Mutating a minibinder against the ribonuclease VapC

The target is VapC, a ribonuclease from Actinomycetes, and the sequence used here may cover just one domain of it.

Target sequence: MILLDTNVLIDYDLYRFDADVAYGASLLSRAELEFGIRAARTPEAIADRVQTLNRLDERFDWLPFDLESTRSYGIVASGARASGARLRGNDALIAAQAHRHGAAVMTANPDDFRPFDHLVRIVAPVAR

Starting binder, 64 residues: NKESKESKLSKEDKEELMDEVRSMFLLQFAQLIEEAKQGNKNTEEQKDKLFKEMEKKMEEIEKL

The predicted pose of the binder on its target:
Amino acid sequence: MILLDTNVLIDYDLYRFDADVAYGASLLSRAELEFGIRAARTPEAIADRVQTLNRLDERFDWLPFDLESTRSYGIVASGARASGARLRGNDALIAAQAHRHGAAVMTANPDDFRPFDHLVRIVAPVAR
Amino acid sequence: NKESKESKLSKEDKEELMDEVRSMFLLQFAQLIEEAKQGNKNTEEQKDKLFKEMEKKMEEIEKL
Repeated sequence: MILLDTNVLIDYDLYRFDADVAYGASLLSRAELEFGIRAARTPEAIADRVQTLNRLDERFDWLPFDLESTRSYGIVASGARASGARLRGNDALIAAQAHRHGAAVMTANPDDFRPFDHLVRIVAPVAR
Repeated sequence: NKESKESKLSKEDKEELMDEVRSMFLLQFAQLIEEAKQGNKNTEEQKDKLFKEMEKKMEEIEKL
């Protein structure tokens, strides 16, 4: 399975996906999308972000941050902090879910996940 | 307009604190989404309040 980061989900239609690969999405990414709707400053942005969320709701069963994810969080966050890296909290939570599920993370910004790349495989999306 | 009231937190320290706070609110927000699936009808008001609380916290951190 490959777990899609929020930035890939937002631009889902810009990327090419392999039909033989299982792709997942985090409930935390859904929460970020809802934050984005509430932060929007124009009616057009609100409408666009609501449409995006509705389309993604049709494609994904959002993976919860379950009890096993909390154990994986301790592992990936400790490893990143021991290396001296600054943690981006959202990225650490996504990395924890990927670790919990034995998944890679697909992200448009692989550098954000470098602190975790010794425990979680990080891949970039491919443009259409 | 007084630079003598300088914060002791670096820009990087503020960003890290803001990321930690955002993550805490995201986890709480995800819990509200799960409660909505279980039929709790008041979760949208709770989500709005939680988002506003997060924004207020972020503003407070920026002022440190």

The site combines a helical stretch of the target (L27, L28, R30, A31, E32, E34, F35, R38 and A39) with loop residue F65, a loop running from R86 to N90, and helical L93. The binder faces it with two helices.

Every structure and outcome here is a computer prediction, and none has been confirmed by experiment. Each variant makes one mutation in the best binder so far, called the parent, and is compared with it.

1. Binder L26, on the first helix, rests against target A31, E32, F35 and N90. Is L26->F harmful or helpful to the complex? Harmful, by prediction, so leucine stays. The ring still reaches target E32, F35 and N90 but loses A31, and binder R22 comes away from target F35. A broad, flat side chain probably fits this spot less well than a compact, branched one.

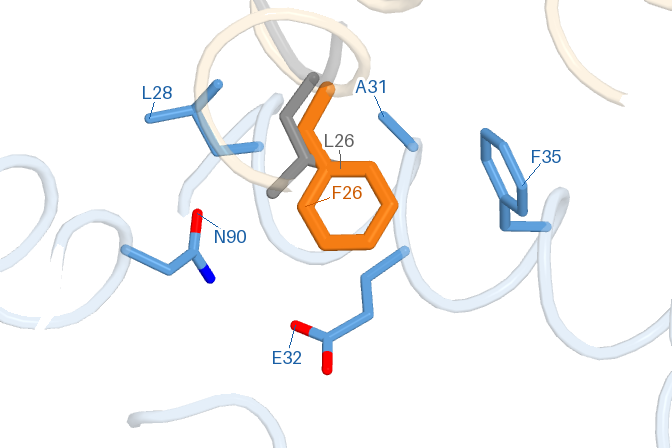
L26->F beside target L28, A31, E32, F35 and N90, with the old side chain in gray, the new one in orange and target residues in blue. Dashes in these pictures mark polar contacts in a single prediction; the text counts only contacts that most of the models share.

2. Binder E59, on the second helix, has no lasting contact with the target. Would the E59->A variant bind more weakly than the parent, or more strongly? Probably neither, as the two are predicted to be roughly equal. Alanine also stays out of the interface, so the lost charge seems to matter little. The parent stands.

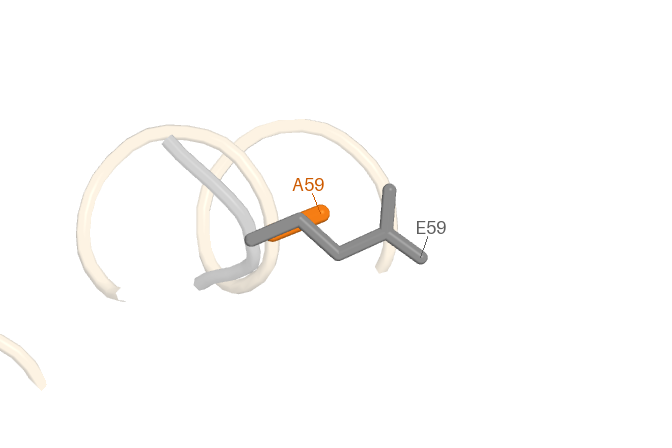
E59->A, with no target residue near enough to show.

3. Binder F25, on the first helix, only grazes target F35. Would F25->A help or hurt the interaction? It is predicted to help, and this variant becomes the parent. Alanine settles against target F35, while binder K47 stops pressing on target E34 but keeps their salt bridge. The bulky ring may have been in the way, whereas a methyl group could let the helix sit snugly against the target's own ring.

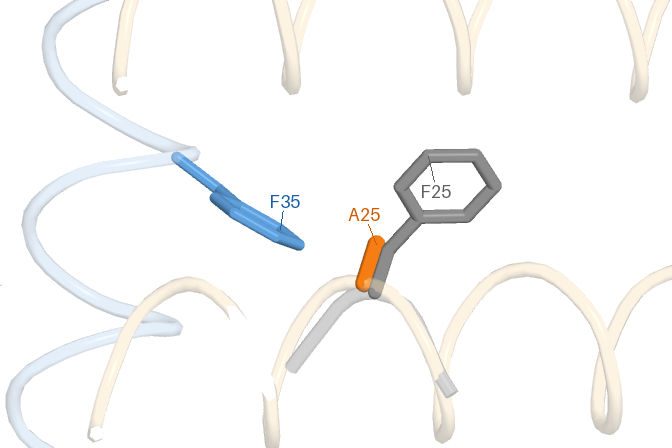
F25->A next to target F35.

4. Binder E16, on the first helix, forms a salt bridge with target R86. After E16->Y, does the binder attach better than before? No, it is expected to attach about as before, and glutamate stays. Tyrosine lies against target R86 instead of pairing with its charge. Aromatic rings often sit well against arginine, so one useful contact may simply replace another.

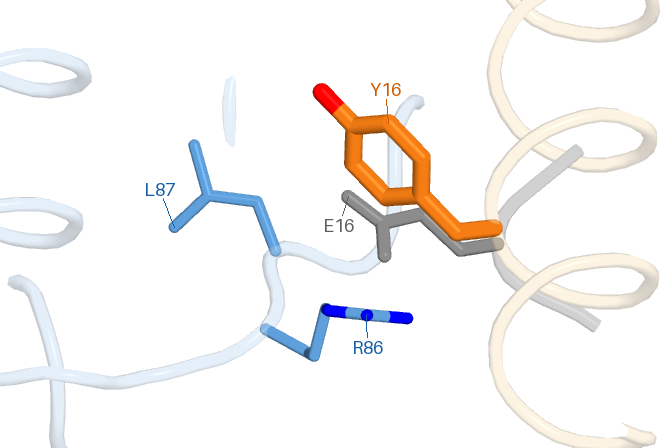
E16->Y with target R86 and L87.

5. Binder L27, on the first helix, nestles among target L28, F65 and L93. Is L27->G harmful or helpful to the complex? Very harmful, according to the prediction, and the mutation is dropped. The variant cannot be placed reliably on the target, so its contacts are unknown. Glycine removes the side chain that covered this hydrophobic patch and also tends to destabilize helices, and either effect could contribute.

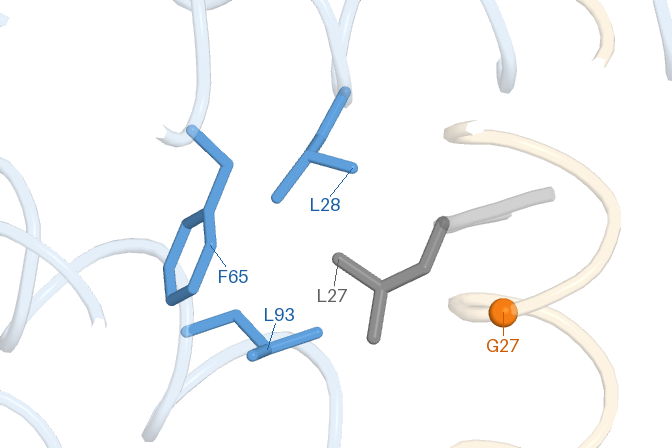
L27->G overlaid on the parent's pose, with target L28, F65 and L93.

6. Binder K47, on the second helix, makes a salt bridge with target E34, leans on target R38 and sits near the like charge of target R30. Would the K47->E variant bind more weakly than the parent, or more strongly? More weakly, the prediction says, so lysine stays. Glutamate pairs with target R38 but lies close to the negative target E34. Binder E44 leaves both those residues, while binder D19 gains contacts with target R88 and G89. The reversal seems to give up a good charge pair only to compete for an arginine that already has partners.

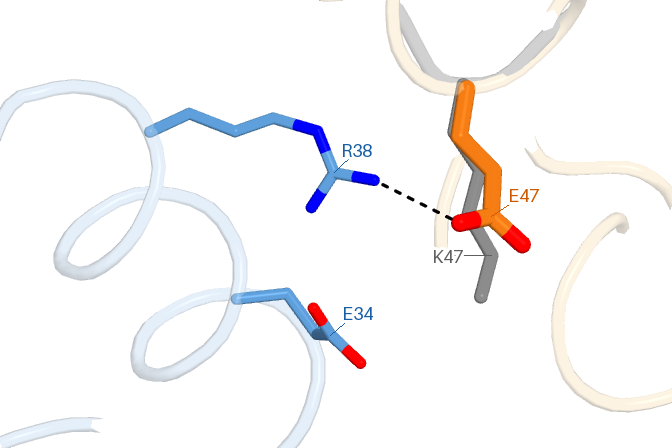
K47->E with target E34 and R38.

7. Binder F29, on the first helix, touches target A31, E34, F35 and R38. Would F29->M help or hurt the interaction? It helps the modelled interaction, and the new parent carries it along with A25. Methionine keeps target A31, E34 and F35 and lets go of R38. Elsewhere, binder I33, K47 and L50 gain close contacts with target R30, E34 and F35, respectively. A slimmer, flexible side chain probably gives its neighbors room to settle.

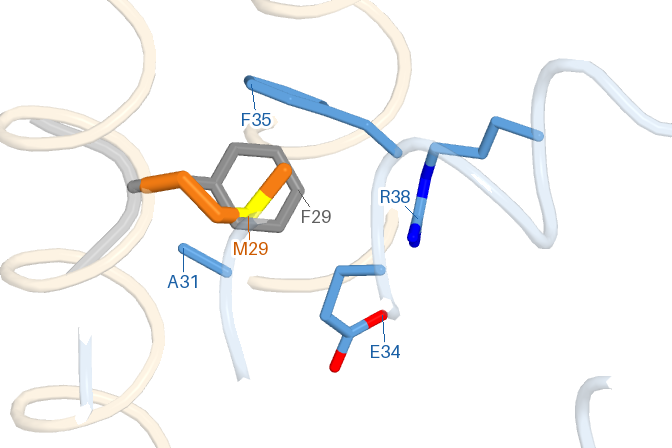
F29->M among target A31, E34, F35 and R38.

8. In this parent, binder E15 on the first helix has a salt bridge with target R86. Does the binder attach better after E15->R? No, predicted binding is about as before, and the parent is unchanged. Arginine only brushes target R86. Binder S23 gains a hydrogen bond to the backbone of target G89, and binder L50 loses touch with target F35. The salt bridge appears dispensable, or else the new bond makes up for it.

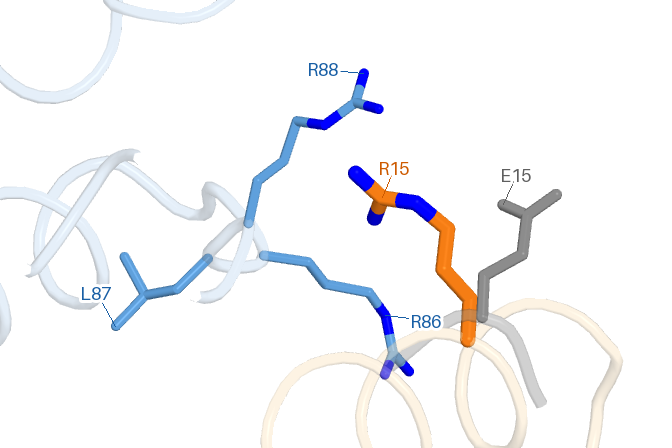
E15->R near target R86, L87 and R88.

9. Binder A30, on the first helix, sits against target L27. Is A30->I harmful or helpful to the complex? Neither, as the computed effect is roughly neutral, and alanine stays. Isoleucine reaches both target L27 and L28, but binder I33 loses its own contact with target L27. The extra bulk seems to redistribute the hydrophobic packing without improving it.

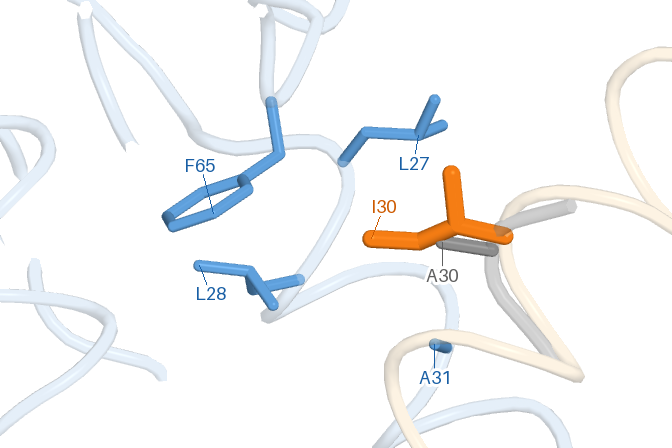
A30->I with target L27, L28, A31 and F65.

10. Binder F51, on the second helix, lies across target F35, R38 and A39. Would the F51->Y variant bind more weakly than the parent, or more strongly? Probably neither, with predicted binding roughly equal, so phenylalanine stays. Tyrosine meets the same target residues, though binder L50 slips off target F35. The shared ring likely does the work, and the added hydroxyl finds no evident partner.

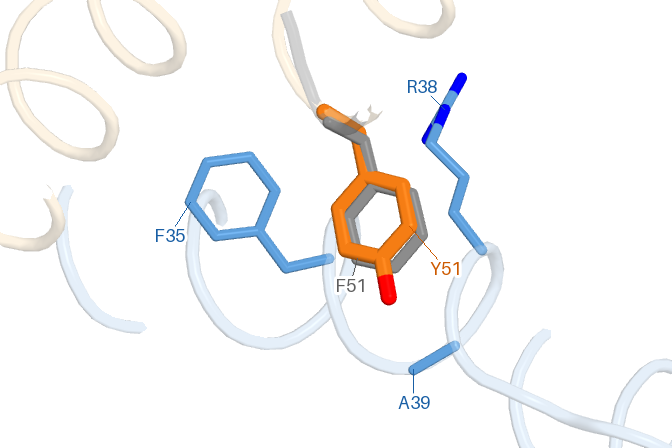
F51->Y beside target F35, R38 and A39.

11. Binder R22, on the first helix, forms a salt bridge with target E32. Would R22->V help or hurt the interaction? Neither, really, in the prediction, and the parent stands. Valine makes no stable contact with the target, while binder S23 picks up a hydrogen bond to the backbone of target G89. The charge pair may be worth little, as is common where water competes for both partners.

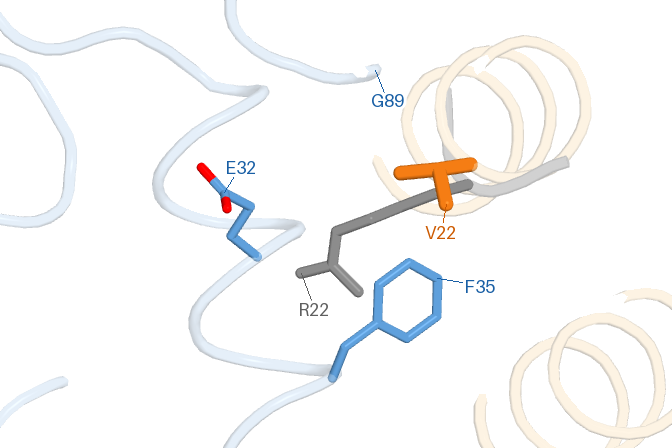
R22->V with target E32, F35 and G89.

12. The ring of binder F51 still covers target F35, R38 and A39. After F51->I, does the binder attach better than before? No, it is predicted to attach far less well, and the mutation is discarded. Isoleucine touches target F35 and R38 but misses A39. Binder R22 loses its salt bridge with target E32, binder L50 leaves target F35, and binder K47 ends up near the like charge of target R38. Since tyrosine is tolerated here, the position probably needs the reach and flat face of a ring, beyond mere hydrophobicity.

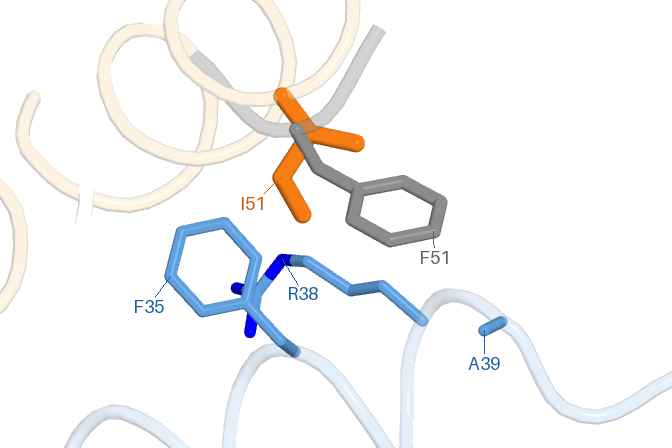
F51->I beside target F35, R38 and A39.

13. In the current parent, binder S23 on the first helix simply rests against target G89. Is S23->N harmful or helpful to the complex? Helpful, by prediction, and N23 joins A25 and M29 in the parent. Asparagine hydrogen bonds to the backbone of target G89 and presses against target N90 and L93. Binder D19 also bonds to the backbone of that glycine, while target R86 gains a contact with binder E12 and a salt bridge with binder D13. In exchange, binder L27 loses target L93 and binder L50 loses target F35. The longer polar side chain may seat this part of the helix better along the target's loop.

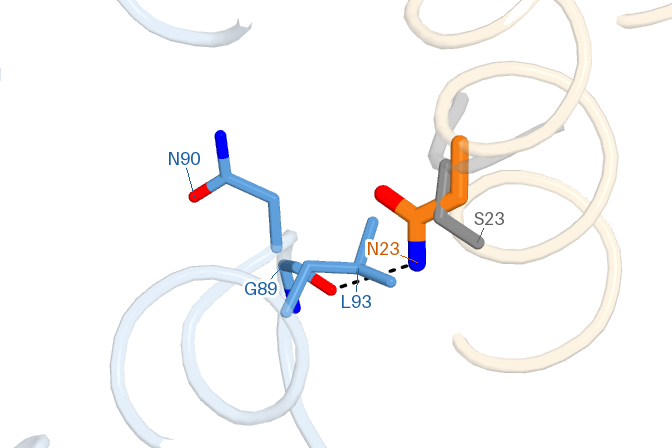
S23->N with target G89, N90 and L93.

14. Binder R22 now only skims target E32 and F35. Would the R22->Y variant bind more weakly than the parent, or more strongly? Probably neither, since they come out roughly equal in the prediction, and arginine stays. Tyrosine hydrogen bonds to target E32 and lies against both target E32 and F35. Binder D19 also meets target R88, and binder L50 returns to target F35. The contacts do not explain why these additions bring no gain.

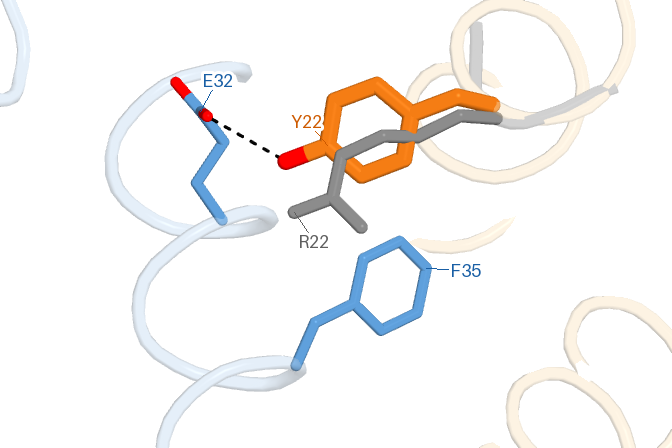
R22->Y next to target E32 and F35.

15. Binder N40, in the loop between the helices, has no regular partner on the target. Would N40->V help or hurt the interaction? Neither, really, as modelled, so the parent is kept. Valine finds no partner either, which probably accounts for the result. A backbone hydrogen bond appears between binder E12 and target R86, with no evident benefit.

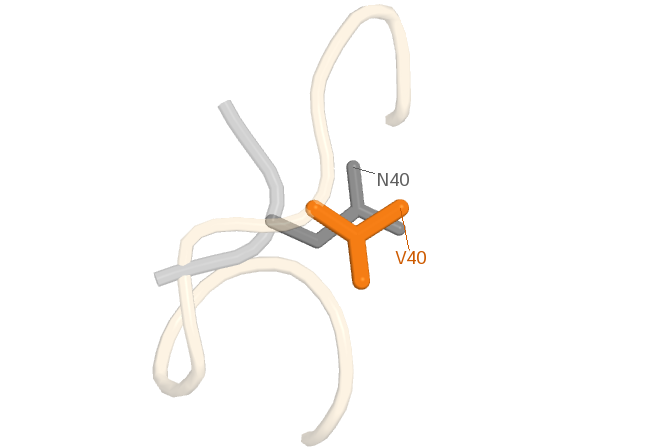
N40->V, with no target residue close enough to appear.

16. Binder T43, early in the second helix, makes no consistent contact with the target. Does the binder attach better after T43->V? No, it is expected to attach much as before, and threonine stays. Valine likewise remains off the target, and binder I33 loses a contact with target E34. Trading a hydroxyl for a methyl outside the interface, with nearly the same shape, likely changes little.

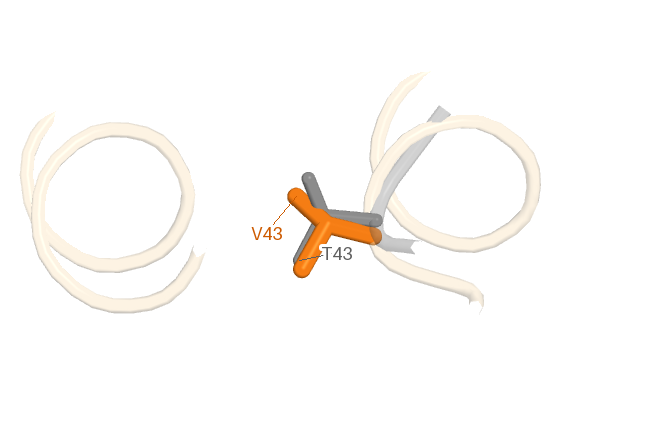
T43->V, without any target residue in range.

17. Binder S4 lies in the loop at the start of the chain and has no stable hold on the target. Is S4->D harmful or helpful to the complex? Neither, with a roughly neutral predicted effect, and the mutation is not kept. Aspartate does not engage the target either, so its charge presumably has nothing to pair with there.

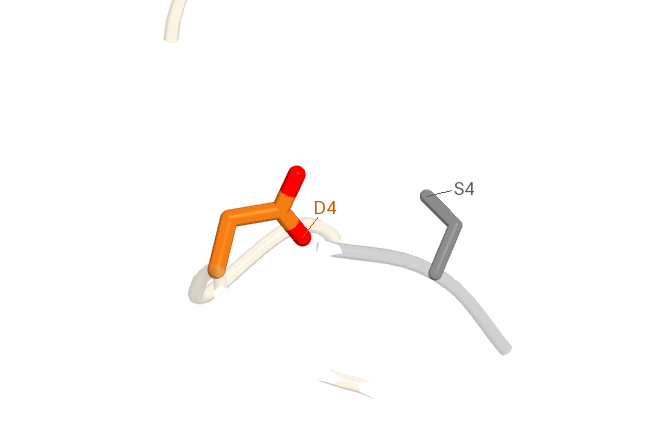
S4->D, with the parent overlaid on the variant's pose and no target residue near enough to draw.

18. Binder S7, in the same loop, also lacks a lasting target contact. Would the S7->G variant bind more weakly than the parent, or more strongly? Probably neither, as computed binding is roughly equal, and serine stays. Glycine gains no contact, and its flexibility seems harmless in a loop outside the interface.

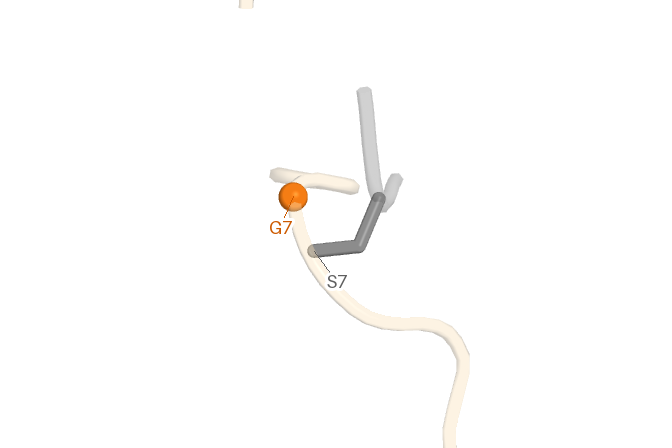
S7->G, with no target residue nearby to show.

The best design overall is the one from variant 13, which carries F25->A, F29->M and S23->N. It is predicted to bind far better than the starting binder, and its interface is modelled with confidence.

Final sequence: NKESKESKLSKEDKEELMDEVRNMALLQMAQLIEEAKQGNKNTEEQKDKLFKEMEKKMEEIEKL

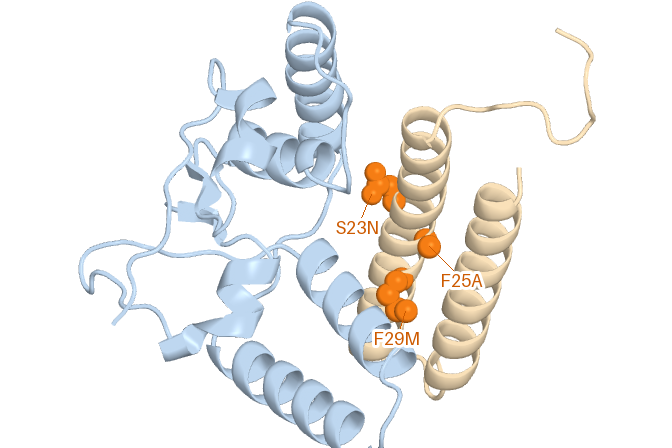
The whole final complex, with the target in pale blue, the binder in pale orange and the side chains changed from the start as orange spheres.

So what does VapC want from a binder? The predictions favor a well-fitted hydrophobic center. Binder A25, L26, M29, F51 and M54 surround target F35, binder L27 covers target L28 and F65, and binder A30, I33 and E34 meet target L27. Among the side chains tried, the binder does best with a small one at 25, leucine at 26 and 27, flexible methionine at 29, and an aromatic ring, phenylalanine or tyrosine, at 51.

Around that center, the predictions favor asparagine at binder position 23, where it can bond to the backbone of target G89 and reach target N90 and L93. They also prefer lysine to glutamate at binder position 47, opposite target E34. Acidic binder residues pair with the target's arginines, D13 and E16 with R86, and E44 and D48 with R38. Not every salt bridge is needed, though, as those from binder positions 15, 16 and 22 can each be given up with little predicted effect.

The choices that the predictions disfavor in the binder are, above all, glycine at 27 and isoleucine at 51, followed by phenylalanine at 25, 26 or 29 and a reversed charge at 47. The mutations tried outside the interface, at binder positions 4, 7, 40, 43 and 59, leave predicted binding about where it is.